The target was a cupin domain-containing protein from Bacillota.

Target sequence: MKDVKDQIGFYPVEGTKGREAKLFYKLNDENGLKMISGKRTPALLSIWCSNDLVQFGTIKILSGGAGPWQTEYDRHKGDAVFYIAEGTLTFFLKERKETYVVQQGDFMFIPEGEDYKIINYYAGTAKAVFAIAPQF

Starting minibinder: GMKEKVYKIKKVLEENGMEADYAALMILEILDEGDIEKALKTIRKIMMFMPPETKREIEEVLNE

This is the structural model for those sequences.
Amino acid sequence: MKDVKDQIGFYPVEGTKGREAKLFYKLNDENGLKMISGKRTPALLSIWCSNDLVQFGTIKILSGGAGPWQTEYDRHKGDAVFYIAEGTLTFFLKERKETYVVQQGDFMFIPEGEDYKIINYYAGTAKAVFAIAPQF
Amino acid sequence: GMKEKVYKIKKVLEENGMEADYAALMILEILDEGDIEKALKTIRKIMMFMPPETKREIEEVLNE
Repeated sequence: MKDVKDQIGFYPVEGTKGREAKLFYKLNDENGLKMISGKRTPALLSIWCSNDLVQFGTIKILSGGAGPWQTEYDRHKGDAVFYIAEGTLTFFLKERKETYVVQQGDFMFIPEGEDYKIINYYAGTAKAVFAIAPQF
Repeated sequence: GMKEKVYKIKKVLEENGMEADYAALMILEILDEGDIEKALKTIRKIMMFMPPETKREIEEVLNE
């Protein structure tokens, strides 16, 4: 069984091969690559698509938890956008020491190279849909 | 002082099962830069939609 991390950048298929073959596919949370970060209050990731151009998926953060990854802070080579589908999430931006509280129905843009963290200080599980370009 | 209040808020968050280290670190760094107003604004932002009991506990610390 392949390790999930080996599939980052190549899910459901390698991007160039998929585009050349004109593959179309329906994606959902059930069939996404599942990743868990954190030890006490996990962030649950479901990556629906990950290739050389785009990464798209969901993250669920339990009340009191932090994400997206298990590292101290997260940063990406490309831009990221989070859509808050359920609940509320606090975004901490390390270098500028800025805080954004993003409610259900709103979006948060994280420019490339910025260190950030997401924390659920609120009741219930929060869910965000994210797009990152390029992949992790 | 204000740093003491940040440590008390950190404890409130921990007692309510919330990740508290990132918040405390960031707010303490803001205070080290001398920006008390930004530190308070940050606290007010993160607590705004918290459960009422947690919000009340943090407000009690701020009003000491």

All structures here were generated by a model, and the effects on binding were predicted from them rather than measured.

The first trial combined Met26Phe and Thr42Asp in the binder and came out far behind the starting design in the prediction. Met26, in helix 2, had rested against the target's Phe92 and Lys97, while Thr42, in helix 3, had only grazed the target's Thr99. The variant could not be placed reliably on the target, and this trial alone could not show which replacement was responsible.

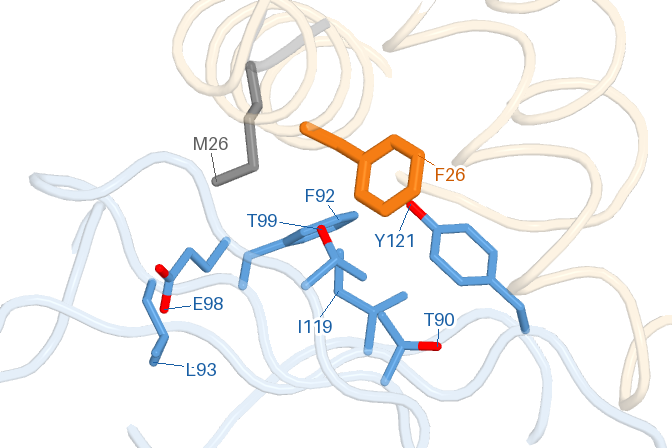
Met26Phe overlaid on the starting pose, with the old side chain gray, the new one orange, and target residues including Phe92 and Thr99 blue. Only one of the repeated predictions is pictured each time, with dashes for its possible hydrogen bonds; the discussion ignores those that don't recur across predictions.

Met26Ala with Phe49Tyr was predicted to be strongly deleterious. Alanine removed most of the side chain that had met the target's Phe92 and Lys97. Tyrosine added a hydroxyl to a loop residue that had lain against the target's Val101, Gln103 and Tyr122. Either lost packing or a poorly accommodated polar group could have mattered, but no dependable complex emerged to distinguish them.

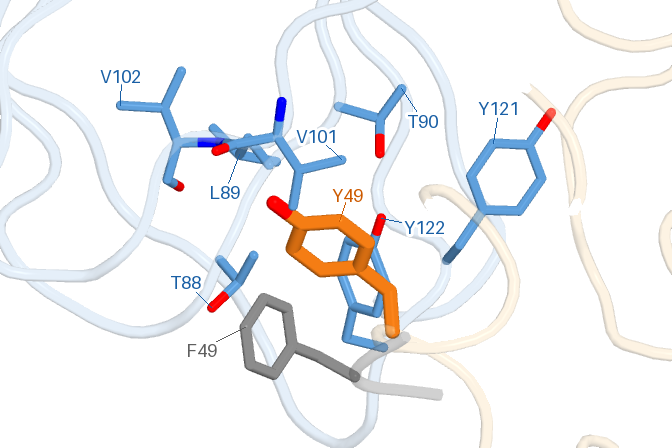
Phe49Tyr overlaid on the starting pose near target Thr88, Val101 and Tyr122.

Glu29Pro together with Met50Ile was expected to hurt badly. Glu29 had touched the target's Lys97, and Met50 the target's Tyr121 and Tyr122. The new contacts were uncertain, though proline within helix 2 could have disrupted backbone hydrogen bonding, and branched isoleucine may have fitted the tyrosines less readily than flexible methionine.

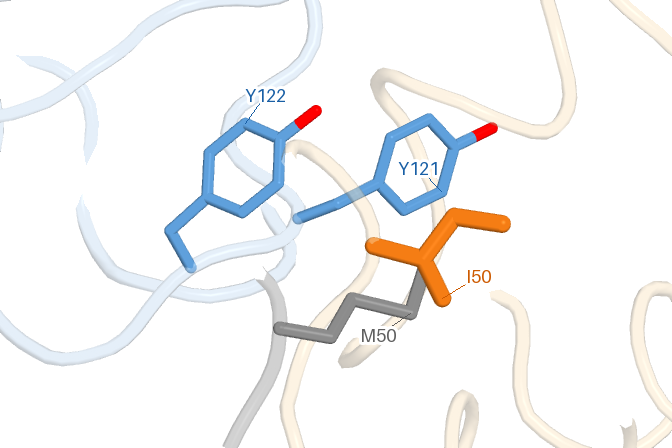
Met50Ile superimposed on the starting pose beside target Tyr121 and Tyr122.

Met26Phe alone came out ahead in the prediction and became the best design so far. The ring kept methionine's contacts with the target's Phe92 and Lys97 and also reached Glu98, plausibly because a broad, rigid side chain covered this patch better. Elsewhere, binder Lys45 settled against target Thr99, while binder Glu29 eased away from target Lys97. The result also pointed to Thr42Asp as the problem in the first trial, perhaps because it put a charge close to the interface.

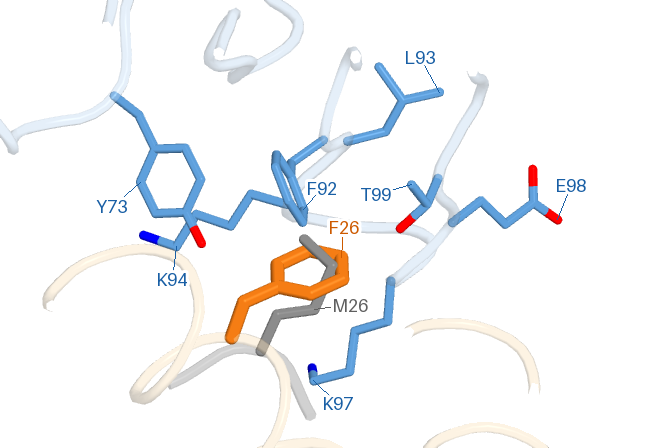
Met26Phe among target Phe92, Lys97 and Glu98.

Phe49Asp, made on this new background, fell far behind in the prediction. The phenyl ring had covered the target's Val101, Gln103 and Tyr122, whereas the aspartate variant had no convincing bound arrangement. A small, charged group that is costly to remove from water was probably a poor match for this largely nonpolar patch.

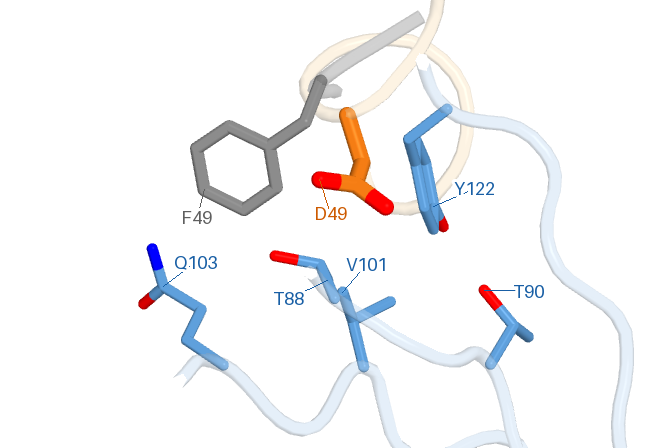
Phe49Asp overlaid on the earlier pose near target Val101, Gln103 and Tyr122.

For Leu13Ile, the predicted effect was strongly deleterious. Leu13, in helix 1, had leaned on the target's Tyr121, and after the replacement the binder's position was unclear. Isoleucine is the same size as leucine but branches closer to the backbone, so it may have disturbed the helix or its packing within the binder.

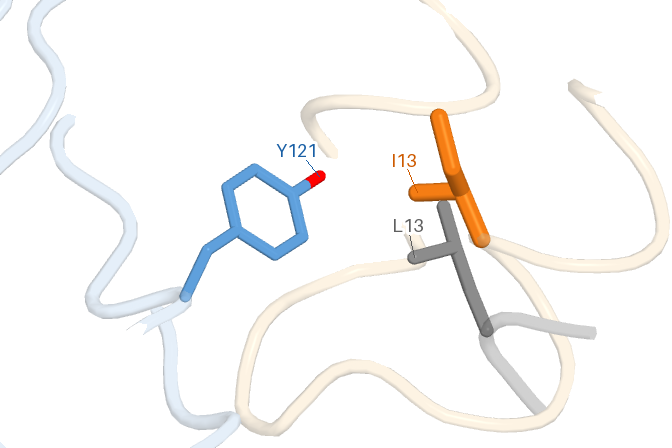
Leu13Ile superimposed on the earlier pose next to target Tyr121.

Phe26Trp came out far behind the best design so far in the prediction. The indole retained contact with the target's Phe92, Lys97 and Glu98, extended to Leu93 and Lys94, and formed a hydrogen bond to Thr99. These contacts did not explain the loss. The larger ring may have been hard to accommodate, a reminder that touching more of a target need not improve a design.

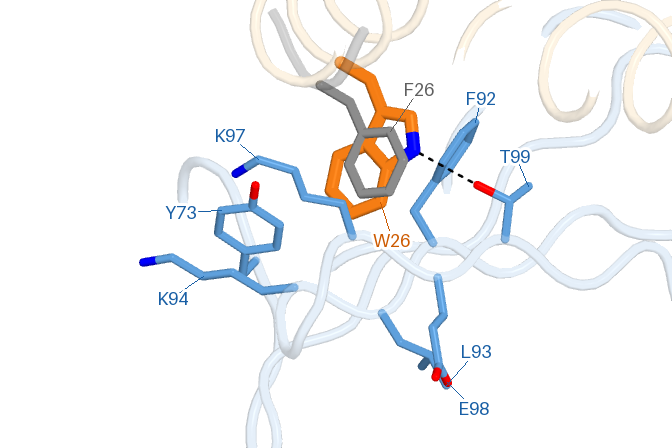
Phe26Trp surrounded by target Phe92, Leu93, Lys94, Lys97 and Thr99.

Pairing Tyr22Phe with the reversion Phe26Met was predicted to be neutral, and the pair was not kept. Phe22, in helix 2, preserved tyrosine's contacts with the target's Tyr73, Phe92, Lys117 and Ile119 and added Thr71 and Glu72. Met26 gave up target Glu98, while binder Glu29 returned to target Lys97. Phe22 may have offset the reversion, but it was not tested separately.

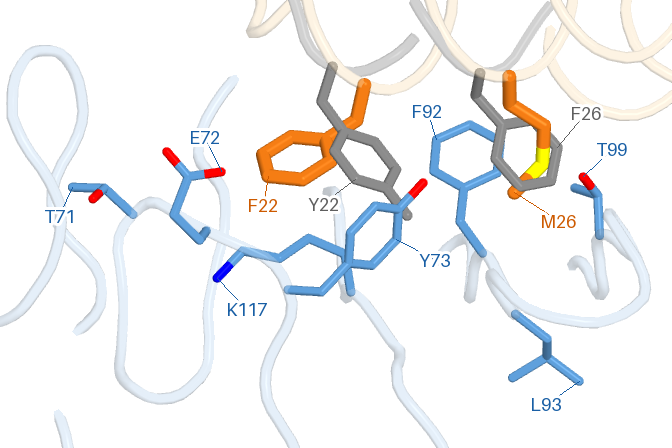
Tyr22Phe and Phe26Met with target Thr71, Glu72, Tyr73, Phe92 and Lys117.

Phe26Trp plus Lys38Ile was expected to hurt greatly. Lys38, in helix 3, had lain against the target's Lys97 and hydrogen-bonded to the backbone of Arg96 and Lys97, bonds that an isoleucine side chain cannot make. The modelled complex was too uncertain to interpret. Since tryptophan had already fared badly alone, the cost of losing the lysine remained unknown.

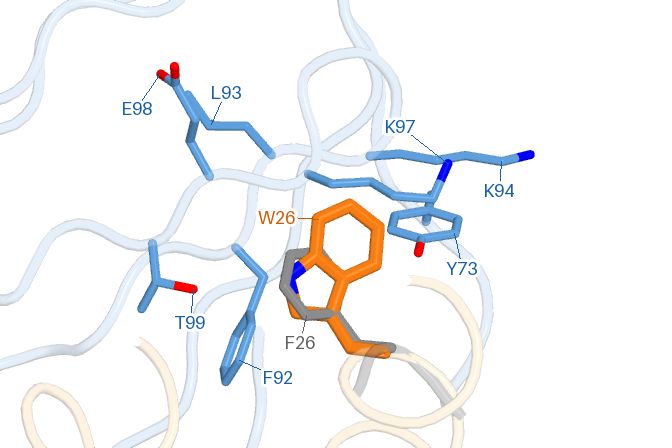
Phe26Trp overlaid on the earlier pose near target Phe92, Lys97 and Glu98.

The prediction put Glu19Phe behind the best design so far. This loop position kept its backbone hydrogen bonds to the target's Gly64 and Tyr121 and its contact with Ala66, but the ring met the target's Arg40 instead of Ile119. Binder Lys45 also lost its packing against target Thr99. The new contact apparently did not make up for what glutamate had provided.

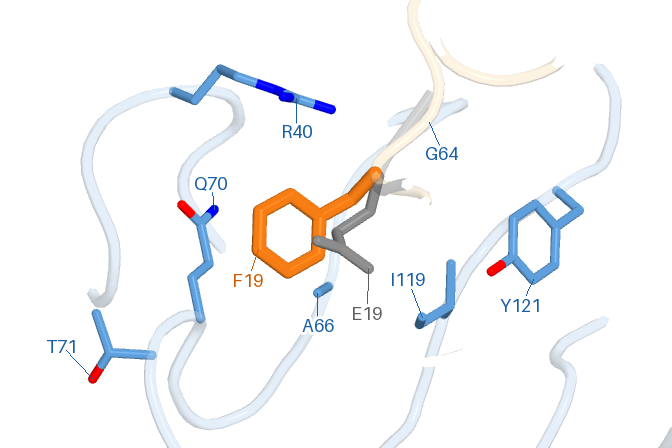
Glu19Phe with target Arg40, Gly64, Ala66, Ile119 and Tyr121.

Ala23Pro with Glu29Asp was predicted to be beneficial, and both were carried forward. Ala23 had only brushed the target's Phe92 and Tyr121, whereas Pro23 sat against Phe92 and Ile119. Position 29 stayed at the fringe of target Lys97. Binder Phe49 gained contact with target Thr88, although binder Leu13 lost its packing on target Tyr121, binder Glu19 its hydrogen bond to that tyrosine, and binder Tyr22 its contact with target Ile119. Proline is often tolerated near the start of a helix, and its ring may have filled a nonpolar gap, but the gain could only be assigned to the pair.

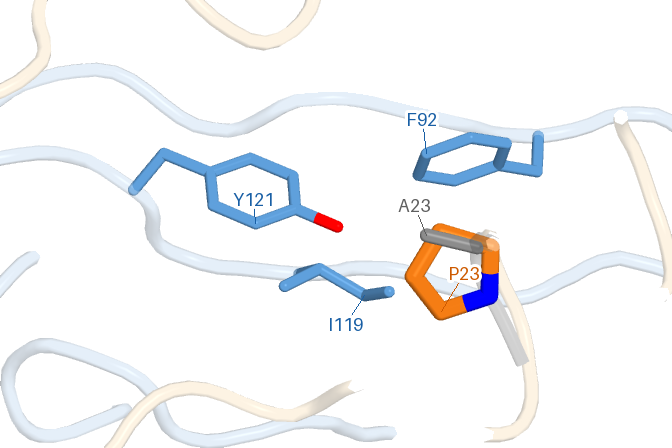
Ala23Pro facing target Phe92, Ile119 and Tyr121.

Phe49Pro was expected to help and joined the best design so far. Phenylalanine had been touching the target's Thr88, Val101 and Gln103. Proline kept Thr88 and exchanged the others for Tyr121 and Tyr122. The backbone hydrogen bond from binder Glu19 to target Tyr121 returned, as did the contact between binder Tyr22 and target Ile119. Proline packs well against aromatic rings and restricts loop motion, either of which could explain why it suited a position where aspartate had not.

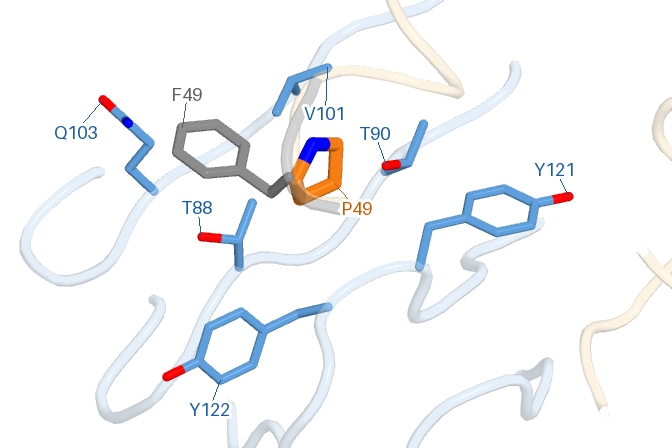
Phe49Pro beside target Thr88, Val101, Tyr121 and Tyr122.

Ile36Val made essentially no difference to the prediction and was not adopted. Neither side chain at this helix 3 position made lasting contact with the target, so trimming it probably left the interface undisturbed.

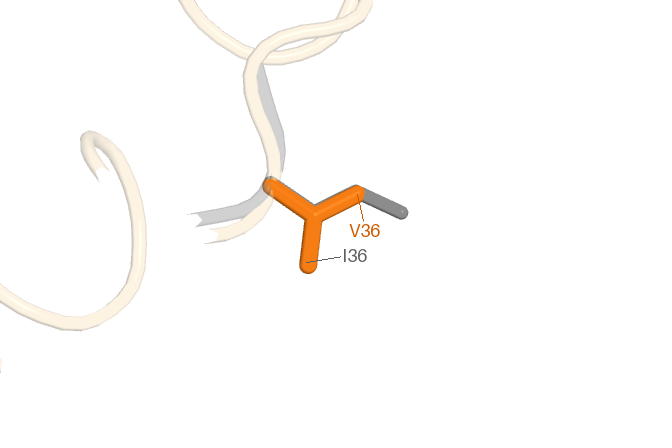
Ile36Val in the binder, with no target residue close enough to be drawn.

Glu14Asp with Tyr22Ile came out level in the prediction, leaving the best design so far unchanged. Asp14, in helix 1, formed a salt bridge with the target's Arg40, which glutamate had scarcely reached. Ile22 held on to the target's Lys117 and Ile119 and traded Phe92 for Tyr73, while binder Phe26 picked up target Thr99. This suggested that a substantial aliphatic side chain could stand in for the ring at position 22.

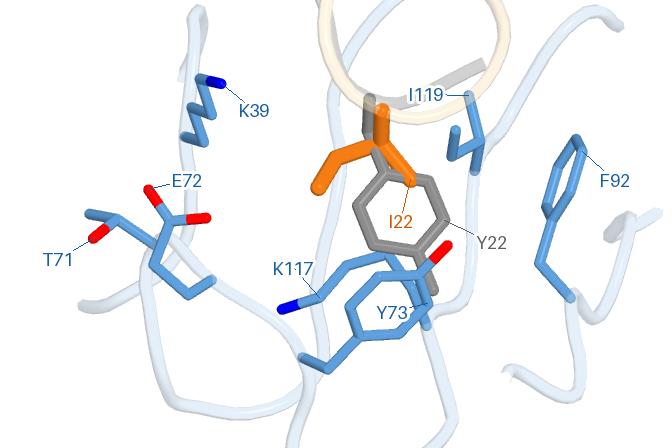
Tyr22Ile among target Tyr73, Phe92, Lys117 and Ile119.

Tyr22Gly was predicted to be deleterious. Tyrosine's packing against the target's Phe92, Lys117 and Ile119 dwindled to a glancing contact with Lys117. Taken with the phenylalanine and isoleucine variants, this implied that nonpolar bulk mattered here, although glycine could also have loosened helix 2.

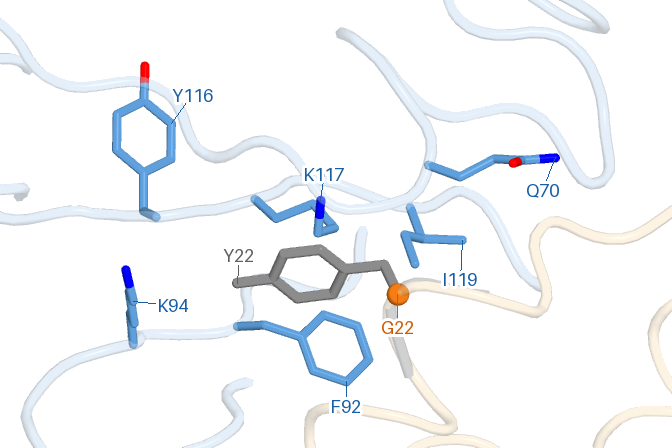
Tyr22Gly opposite target Phe92, Lys117 and Ile119.

With Gly17Asp and Glu19Trp, the design dropped far behind in the prediction. Gly17 had skimmed the target's Arg40, Ser63 and Gly64, and aspartate made similarly faint contact with Thr41, Ser63 and Gly64. Trp19 kept the backbone bond to target Gly64 and the packing on Ala66 and Ile119, but lost the bond to Tyr121. Removing a flexible glycine or adding a bulky indole could each have distorted this binder loop.

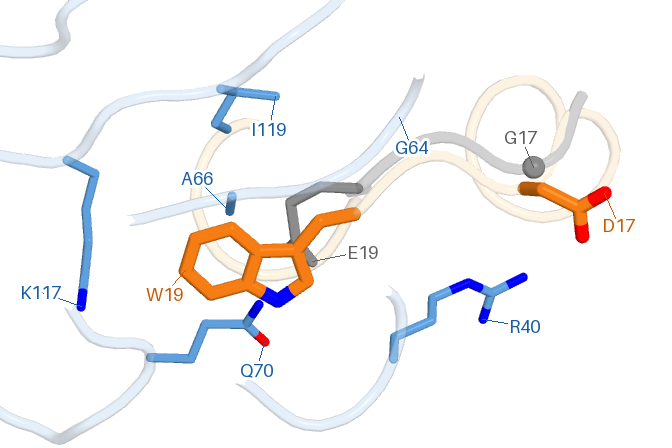
Gly17Asp and Glu19Trp near target Arg40, Gly64, Ala66 and Ile119.

On its own, Glu14Asp was predicted to be neutral and was left out. The salt bridge to the target's Arg40 again replaced a marginal contact, and binder Leu13 regained target Tyr121. Exposed salt bridges often contribute little because water competes for both charges, which may have been the case here. The result also supported reading the earlier Tyr22Ile as roughly neutral.

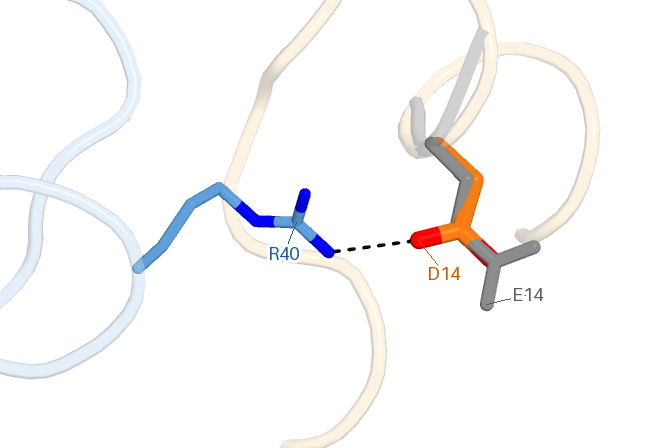
Glu14Asp next to target Arg40.

Glu19Asp was expected to hurt. The shorter side chain kept the charge and still met the target's Ala66 and Ile119, and the backbone bond to Gly64 survived, but the one to Tyr121 disappeared. That loss could not account for every result at this position, since the phenylalanine variant had kept the bond and still fallen behind. Glutamate's combination of length and flexibility seemed the best fit among those tried.

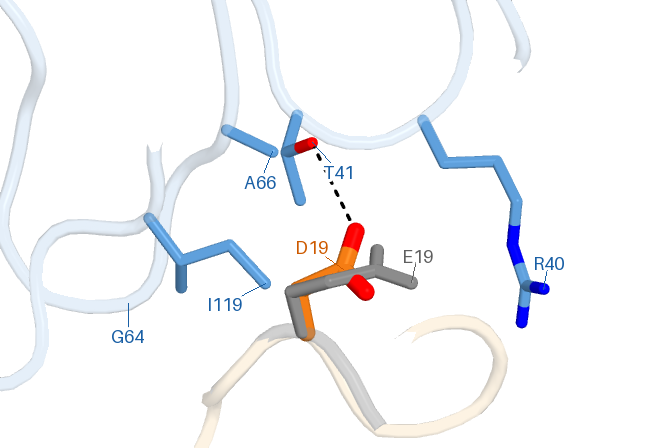
Glu19Asp with target Gly64, Ala66 and Ile119.

Phe26Tyr combined with Pro49Asn came out behind in the prediction. Tyr26 stayed against the target's Phe92 and Lys97 but exchanged packing on Leu93 and Glu98 for hydrogen bonds to Thr99 and the Glu98 backbone. Asn49 retained target Thr88 and let go of Tyr121 and Tyr122. Binder Asp29 moved against target Lys97, while binder Glu33 lost its packing and salt bridge there, and binder Glu19 lost its bond to target Tyr121. The new polar contacts apparently did not repay these losses, though neither replacement could be blamed individually.

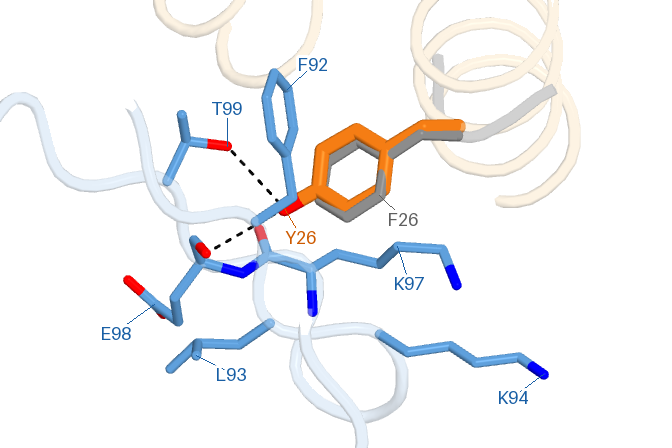
Phe26Tyr among target Phe92, Lys97, Glu98 and Thr99.

The best design overall carried Ala23Pro, Met26Phe, Glu29Asp and Phe49Pro. It came out far ahead of the start in the prediction, with a confidently modelled interface.

Final sequence: GMKEKVYKIKKVLEENGMEADYPALFILDILDEGDIEKALKTIRKIMMPMPPETKREIEEVLNE

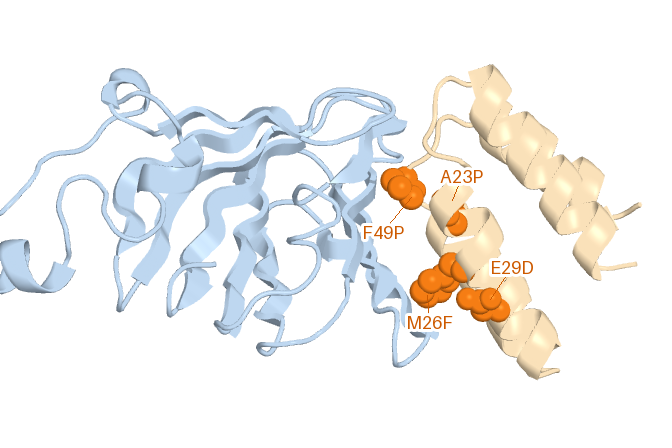
The whole final complex, with the target pale blue, the binder pale orange, and the side chains changed from the start as orange spheres.

Taken together, the predictions favored a binder that covered the target's Phe92, Ile119, Tyr121 and Tyr122 with nonpolar side chains of well-matched size. Binder position 26 did best with phenylalanine, ahead of both methionine and tryptophan. Position 22 appeared to need bulk, with tyrosine retained and phenylalanine or isoleucine apparently tolerated. Proline was favored at position 49, against the target's tyrosines, and at position 23 when accompanied by Asp29. The binder's Met18, Ile46 and Met50 completed the modelled packing around target Tyr121.

Around that patch, the favored design kept binder Glu19 with its backbone bonded to target Gly64 and Tyr121, binder Glu33 and Lys38 paired with the opposite charges of target Lys97 and Glu98, and binder Lys45 bonded to the backbone of target Thr99. The predictions argued against aspartate at binder positions 19 and 49, and probably 42, as well as aromatic rings at 19, glycine at 22, tryptophan at 26 and isoleucine at 13. Snug packing generally fared better in them than extra bulk, added hydrogen bonds or a new salt bridge at the rim.